# Fitting a minibinder to proline dehydrogenase

An arginine sat at the center of this site on proline dehydrogenase from Actinomycetes, offering a charged tip to acids and a long stem to hydrophobic side chains. Its partner here was a 67-residue minibinder. All structures and binding outcomes below came from computed models of the interface, and none was measured.

Target sequence: MFGSLLLAGSRSPLARRAVSGFPLTRKVVERFVAGESPDDAVTATRRLTGAGLAVTIDHLGEEVRDTQATIDAVKAYVTLLGALRPLELGRRAEVSVKLSALGQALDAPMALDNARRICEAARDCGSTVTLDMEDHTTVDSTLEILRALREDFPETGVAIQAYLFRSEGDCRDLAGSRVRLVKGAYSEPATVAYQKKAHVDMAYVRCLKILMEGTGYPMVATHDDRLIAITELLADRNDRDRDSYEYQMLYGIRTDKQEALAGAGSRIRVYVPYGDDWYGYFMRRLAERPANVGFFLRSLRGK

Starting binder: RKNLTPKERKALIKRLFKKSFKRYRALKEEARRNGDYYDDDDDDDGGINDEKDYRKFAKLFLEAVKD

Predicted structure:
Amino acid sequence: MFGSLLLAGSRSPLARRAVSGFPLTRKVVERFVAGESPDDAVTATRRLTGAGLAVTIDHLGEEVRDTQATIDAVKAYVTLLGALRPLELGRRAEVSVKLSALGQALDAPMALDNARRICEAARDCGSTVTLDMEDHTTVDSTLEILRALREDFPETGVAIQAYLFRSEGDCRDLAGSRVRLVKGAYSEPATVAYQKKAHVDMAYVRCLKILMEGTGYPMVATHDDRLIAITELLADRNDRDRDSYEYQMLYGIRTDKQEALAGAGSRIRVYVPYGDDWYGYFMRRLAERPANVGFFLRSLRGK
Amino acid sequence: RKNLTPKERKALIKRLFKKSFKRYRALKEEARRNGDYYDDDDDDDGGINDEKDYRKFAKLFLEAVKD
């Protein structure tokens, strides 16, 4: 049944899922997405920061095909940040931004201008922006835009994907700054990225070591208890205070661990997606890691 | 570390492994008690297995302490 819905979803996959699994689909969305509106993101932010967690908020918008869509994306972030400003959360509530949503493929100078406007709104909140990394073809352009943003917004962060061969070098270049380290998408070609999980895990450790030995602010994005223990080892070896690095985890995943890390004195930031394109969010997760199908199915049972 | 004899380095590495593996096992045990499953490894069924846990962690640990 579910397999045929995924395979046959060519004409009306959403209608079929709605008919056969609407309450279960809504439960999945509610667990892993804060909601569709800025108010939903603010509500999640209040709850998480009240529990001692920080947040980074990602707006899930439609695919960007023209200049108007980039205007709408900037407006969404500015509206969100405006709603967050009265909460006076500072760095505890930042935003995560994909440059594709700001027109990176259309016009790189326009994407930079759009990112500046979001960075200005974040600065007005006492916070900052982290640029998400997308596929390998965008890395050079993203790092160039980052460099330009940092002239006026020096605490702008960037995600680096450990599974790319280039990422050890990029981590060395960026080790004095704010870097989110993620494992990466499984779909990159073997000419640019590790293909086997064991190799990706090892690459993560090599990149993590570089960042933890540096003078910047590593943002360790993982749910893996092995990598958490390795992070603490590296923090001890490099005499890092608890306030010089942080963990990051996805909204709705390992929520007991998120609170346990905070209660033990670690900084932890929750990646909070919101917006209309939650279906695209889940499809991208599934396309990047087909094994996530099992994880999401288990989550419907309440684990 | 550059100032350590091979014997001193071996002793340091052994001590670091014992401490960090103990932390990993404590994190894993806490997750199991709370029903907080995350299958980040293809053969991890959430069970406690000293030999398997040791091997999976040791590879990452050795990479982290490599000069």

That target arginine, Arg226, met the binder's Tyr24 from the first helix, Phe57 and Leu60 from the second, and Asp41 from the acidic loop between them. Each step was compared with the baseline, meaning the best design up to that point.

## Step 1: D42P

Computationally, the binder carrying D42P bound far less well than the baseline. Asp42, in the binder's loop, had only grazed target Lys197, and proline made no lasting contact. Binder Asp40 also lost its backbone hydrogen bond to Lys197. Proline restricts the backbone, so in this design it may have disturbed its neighbors. The edit was dropped.

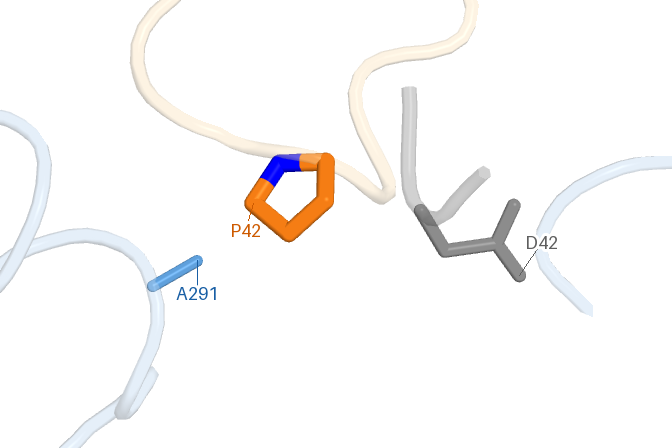
D42P near target Ala291, with the old side chain in gray, the new one in orange and the target in blue. Each close-up shows one of several predicted models, with close polar atoms joined by dashes; the text goes by what most predictions agree on, which may be fewer bonds.

## Step 2: K56R

K56R gave a likely better binder than the baseline. Both side chains, on the binder's second helix, merely brushed target Arg226, so the contacts did not explain the gain. The edit was carried forward.

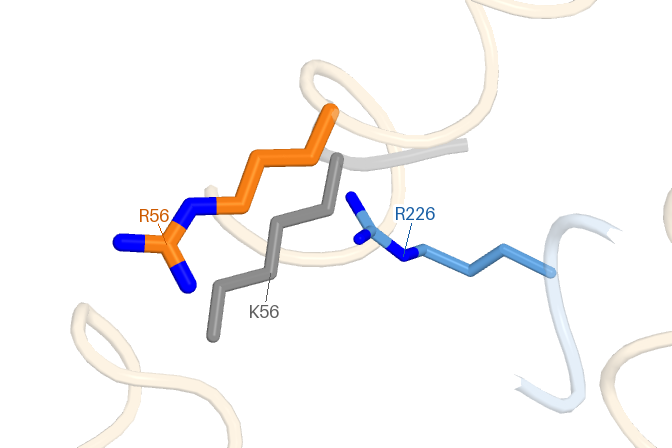
K56R beside target Arg226.

## Step 3: K59P

For the K59P variant, predicted affinity declined steeply. Lys59, on the binder's second helix, had lightly touched target Met202, and the variant could not be placed reliably. Proline lacks the amide hydrogen that helices use for bonding, which may have been costly in this particular sequence. The baseline stood.

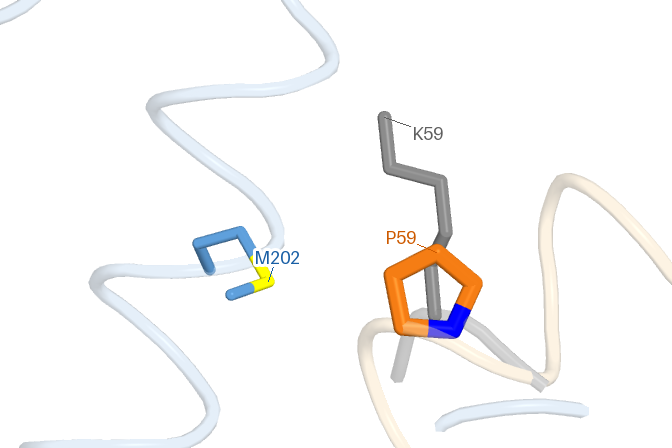
K59P beside target Met202.

## Step 4: D42P

With D42P now tried alongside Arg56, the computed verdict was strongly unfavorable. The binder's Asp42 had no persistent target partner in this baseline, yet replacing it left no dependable pose. That suggested an effect on loop shape, and the edit was discarded.

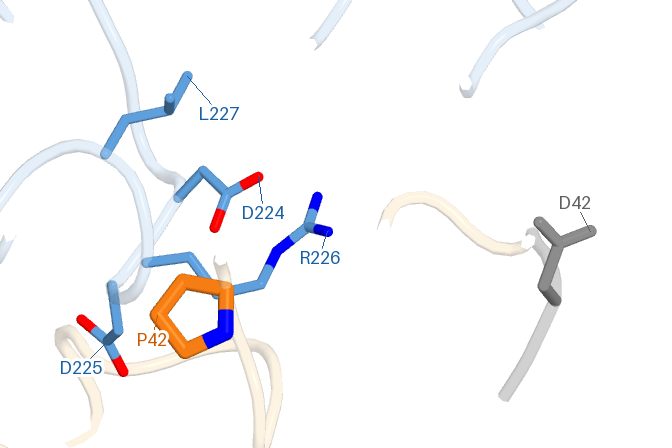
D42P laid onto the earlier pose, with target Asp224, Asp225, Arg226 and Leu227.

## Step 5: D41E

D41E was predicted to leave the binder holding the target much less tightly. Asp41 in the binder's loop had skimmed target Lys197. Glutamate made glancing contact with that lysine and target Arg289, and the binder shifted position. Since the charge was unchanged, the extra methylene may have been a poor fit. Asp41 stayed.

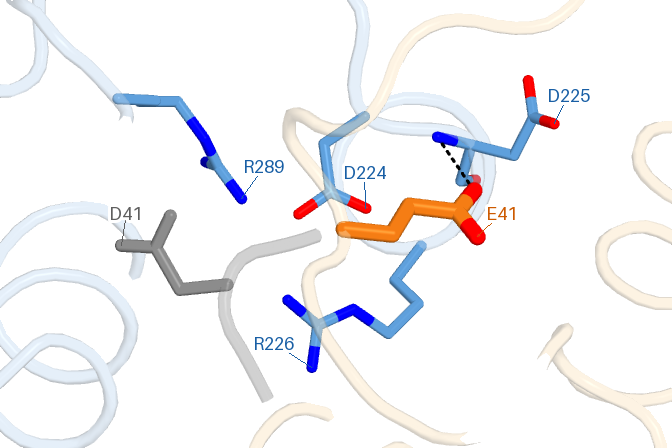
D41E with target Asp224, Asp225, Arg226 and Arg289.

## Step 6: D42P, R56K and K59P

In the model, the binder carrying D42P, R56K and K59P compared very unfavorably with the baseline. Its Asp42 had lacked a stable partner, while Arg56 and Lys59 had just reached target Arg226 and Met202, respectively. No trustworthy pose emerged, and this result alone could not single out a cause. None of the edits was kept.

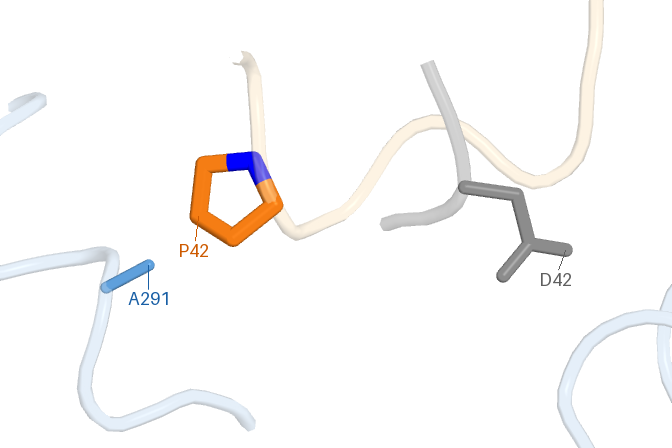
D42P laid onto the earlier pose, near target Ala291.

## Step 7: Y37K

Y37K made for a likely far poorer binder than the baseline. Tyr37, in the binder's loop, had only a marginal contact with target Phe295, but the lysine variant had no convincing placement. The ring may have supported the loop, or a positive charge may have been unwelcome near the target's arginines. Tyrosine was retained.

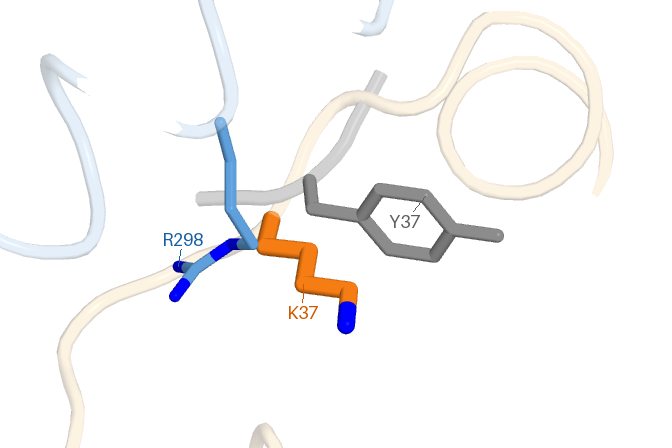
Y37K laid onto the earlier pose, near target Arg298.

## Step 8: D42P, Y54K and K59P

For the variant combining D42P, Y54K and K59P, predicted affinity improved. Binder positions 42 in the loop and 54 in the second helix had no sustained target contact before or after, and Pro59 grazed target Met202 as lysine had.

The differences lay elsewhere. Binder Arg23 gained a salt bridge to target Glu232, and binder Tyr38 settled against target Arg289 with a hydrogen bond. Salt bridges from binder Lys19 to target Asp236 and from binder Asp36 to target Arg254 disappeared. The edits apparently acted indirectly, and all three entered the baseline.

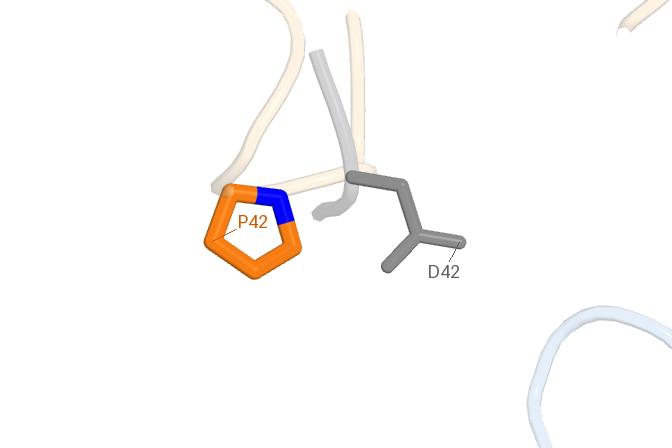
D42P with the old binder laid onto the new pose and no target residue close enough to draw.

## Step 9: R56K

For R56K, the computed verdict was neutral. Either residue hydrogen-bonded to target Arg226 through the binder's backbone, a contact that needs no particular side chain. Target Arg289 lost its hydrogen bond with binder Tyr38 and its salt bridge with binder Asp40 at no evident cost. Arg56 remained, although its earlier advantage seemed to depend on context.

This variant differed from that of step 6 only by Y54K. The comparison pointed to that edit as the one that made the two prolines acceptable, though the contacts did not show how.

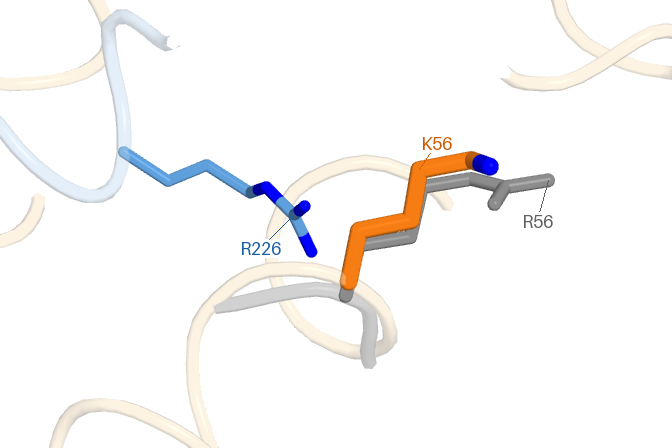
R56K beside target Arg226.

## Step 10: R23Y, F61L and A64D

Together, R23Y, F61L and A64D were predicted to loosen binding greatly. On the binder's first helix, Arg23 had paired with target Glu232. On its second, Phe61 had rested on target Leu233, and Ala64 on target Ile230 and Leu234. The variant yielded no reliable pose. Pressing an aspartate against hydrocarbon was a plausible penalty, but it could not be separated from losing the salt bridge or the phenyl ring. The set was rejected.

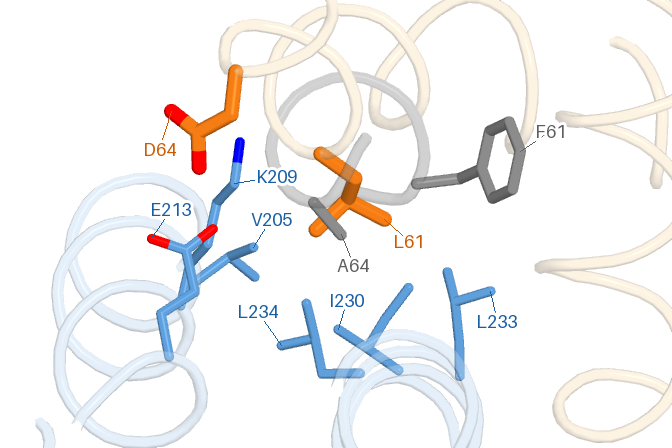
A64D and F61L laid onto the earlier pose, with target residues including Lys209, Ile230, Leu233 and Leu234.

## Step 11: K28N, D40Y and D41I

Computationally, the binder carrying K28N, D40Y and D41I bound much worse than the baseline. Position 28 on its first helix brushed target Asp225 either way. In its loop, Asp40 had formed salt bridges with target Lys183, Lys197 and Arg289, and Asp41 had leaned on that same Lys197. Neither replacement held a contact, the pose moved, and binder Arg23 lost its bridge to target Glu232. Removing acids from a basic patch probably hurt, though no edit was isolated. The baseline was unchanged.

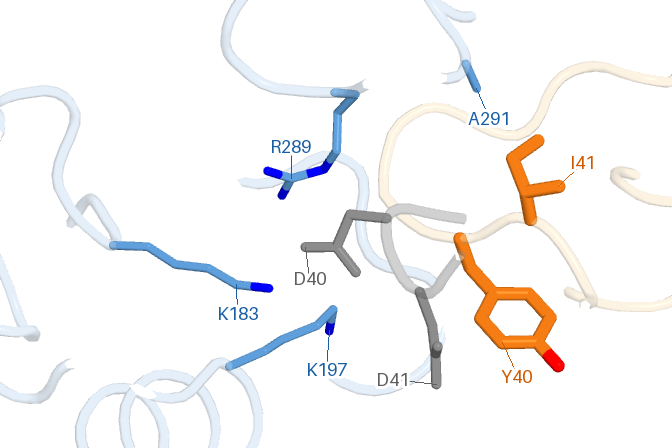
D40Y and D41I with target Lys183, Lys197, Arg289 and Ala291.

## Step 12: L16Q

L16Q left the binder on par with the baseline in predicted binding. Like leucine, glutamine on the first helix lay against target Leu233 and Arg237, and it added a hydrogen bond to the arginine. Binder Val65 also met that arginine, while binder Glu63 lost its salt bridge to target Arg206. Gains and losses may have canceled, and Leu16 was kept.

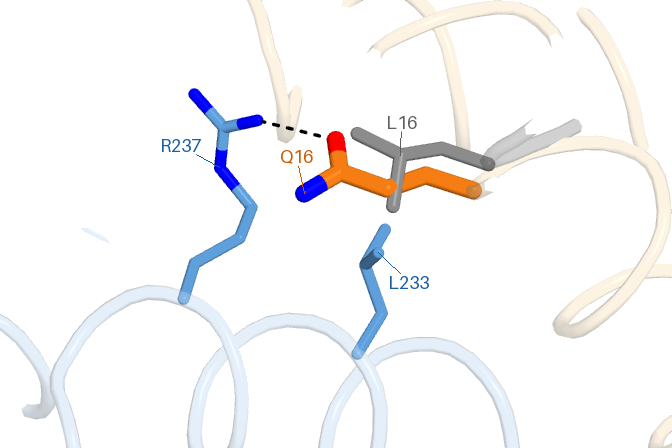
L16Q against target Leu233 and Arg237.

## Step 13: D39S

For the D39S variant, modelled affinity rose. Asp39 in the binder's loop had skimmed target Ala291, and serine just reached target Arg298. Binder Asp36 regained its salt bridge to target Arg254, and binder Pro59 sat more fully against target Met202, although the polar links to target Arg289 were lost. Removing a charge from a run of aspartates may have eased repulsion within the loop. D39S joined the baseline.

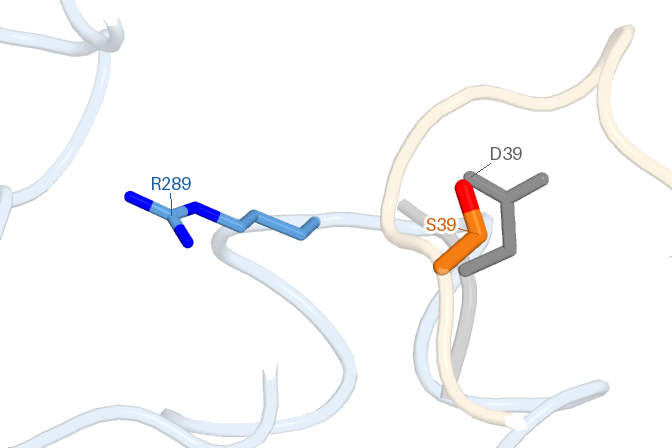
D39S near target Arg289.

## Step 14: Y24E

For Y24E, the predicted verdict was heavily unfavorable. Glutamate on the binder's first helix still lay against target Asp225 and Arg226, but it put an acid beside the aspartate in place of a broad ring. Either repulsion or lost surface could have mattered. Contacts also rearranged elsewhere, with binder Asp36 trading its bridge to target Arg254 for one to target Arg31. Tyr24 stayed.

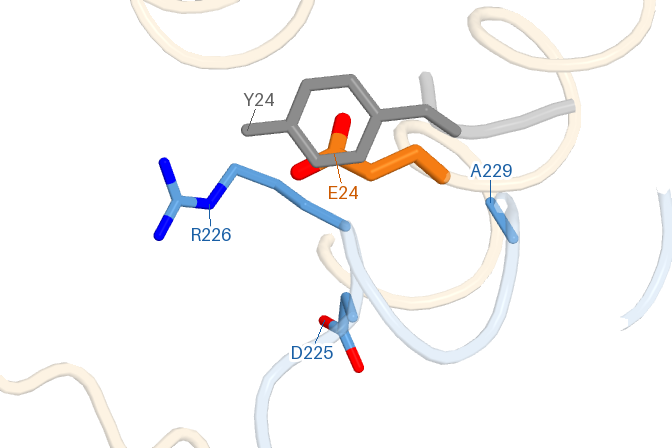
Y24E with target Asp225, Arg226 and Ala229.

## Step 15: R23H

R23H was computed to leave the binder holding on about as tightly. Histidine on the first helix gave up the salt bridge to target Glu232 but still touched it, along with target Ala229. Binder Asp40 regained its bridge to target Arg289, while binder Glu63 lost its own to target Arg206. The charge at binder position 23 therefore seemed dispensable, but the edit was not adopted.

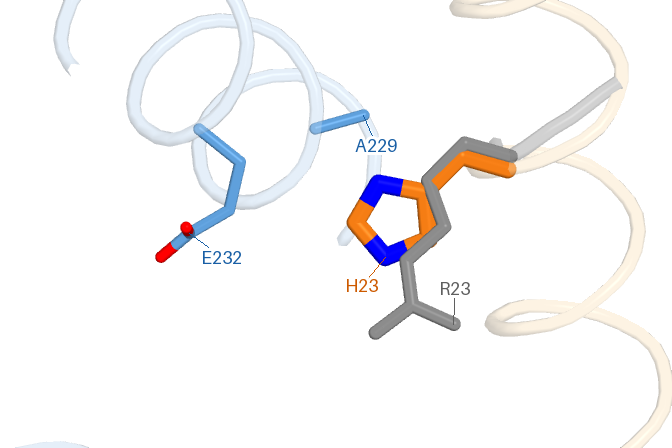
R23H against target Ala229 and Glu232.

## The resulting design

The best design was that of step 13, carrying D39S, D42P, Y54K, K56R and K59P. It was predicted to bind far better than the start, with a confidently modelled interface.

Final binder: RKNLTPKERKALIKRLFKKSFKRYRALKEEARRNGDYYSDDPDDDGGINDEKDKRRFAPLFLEAVKD

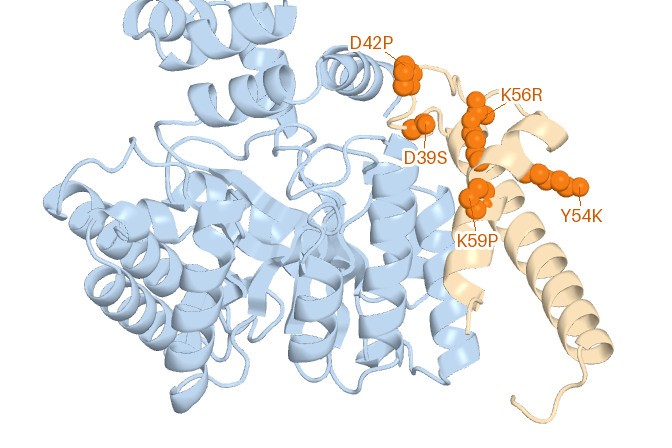
The whole final complex, with the target in pale blue, the binder in pale orange and side chains that differ from the start as orange spheres.

## What the target wanted from a binder

The predictions favored designs with a nonpolar face over the target's helices. Binder Phe57, Leu60, Phe61 and Ala64 covered the patch around target Ile230 and Leu233, while binder Tyr24 and Leu27 lay along target Asp225 to Ala229. In the binder's loop, the favored arrangement placed the Tyr38 ring against target His223, Arg254 and Phe295, and gave acids basic partners: Asp36 for target Arg254, and Asp40 for target Lys183 and Lys197. Most of these positions were never varied alone.

Single edits to the binder favored tyrosine at 24 and 37, the shorter acid at 41 and neutral serine at 39, while glutamine at 16 and histidine at 23 were tolerated. The models argued against glutamate at 24, lysine at 37, and the combinations that charged the nonpolar face or removed the acids at 40 and 41. Prolines at 42 and 59 were best avoided except in the one setting where they fared well, together and alongside Lys54.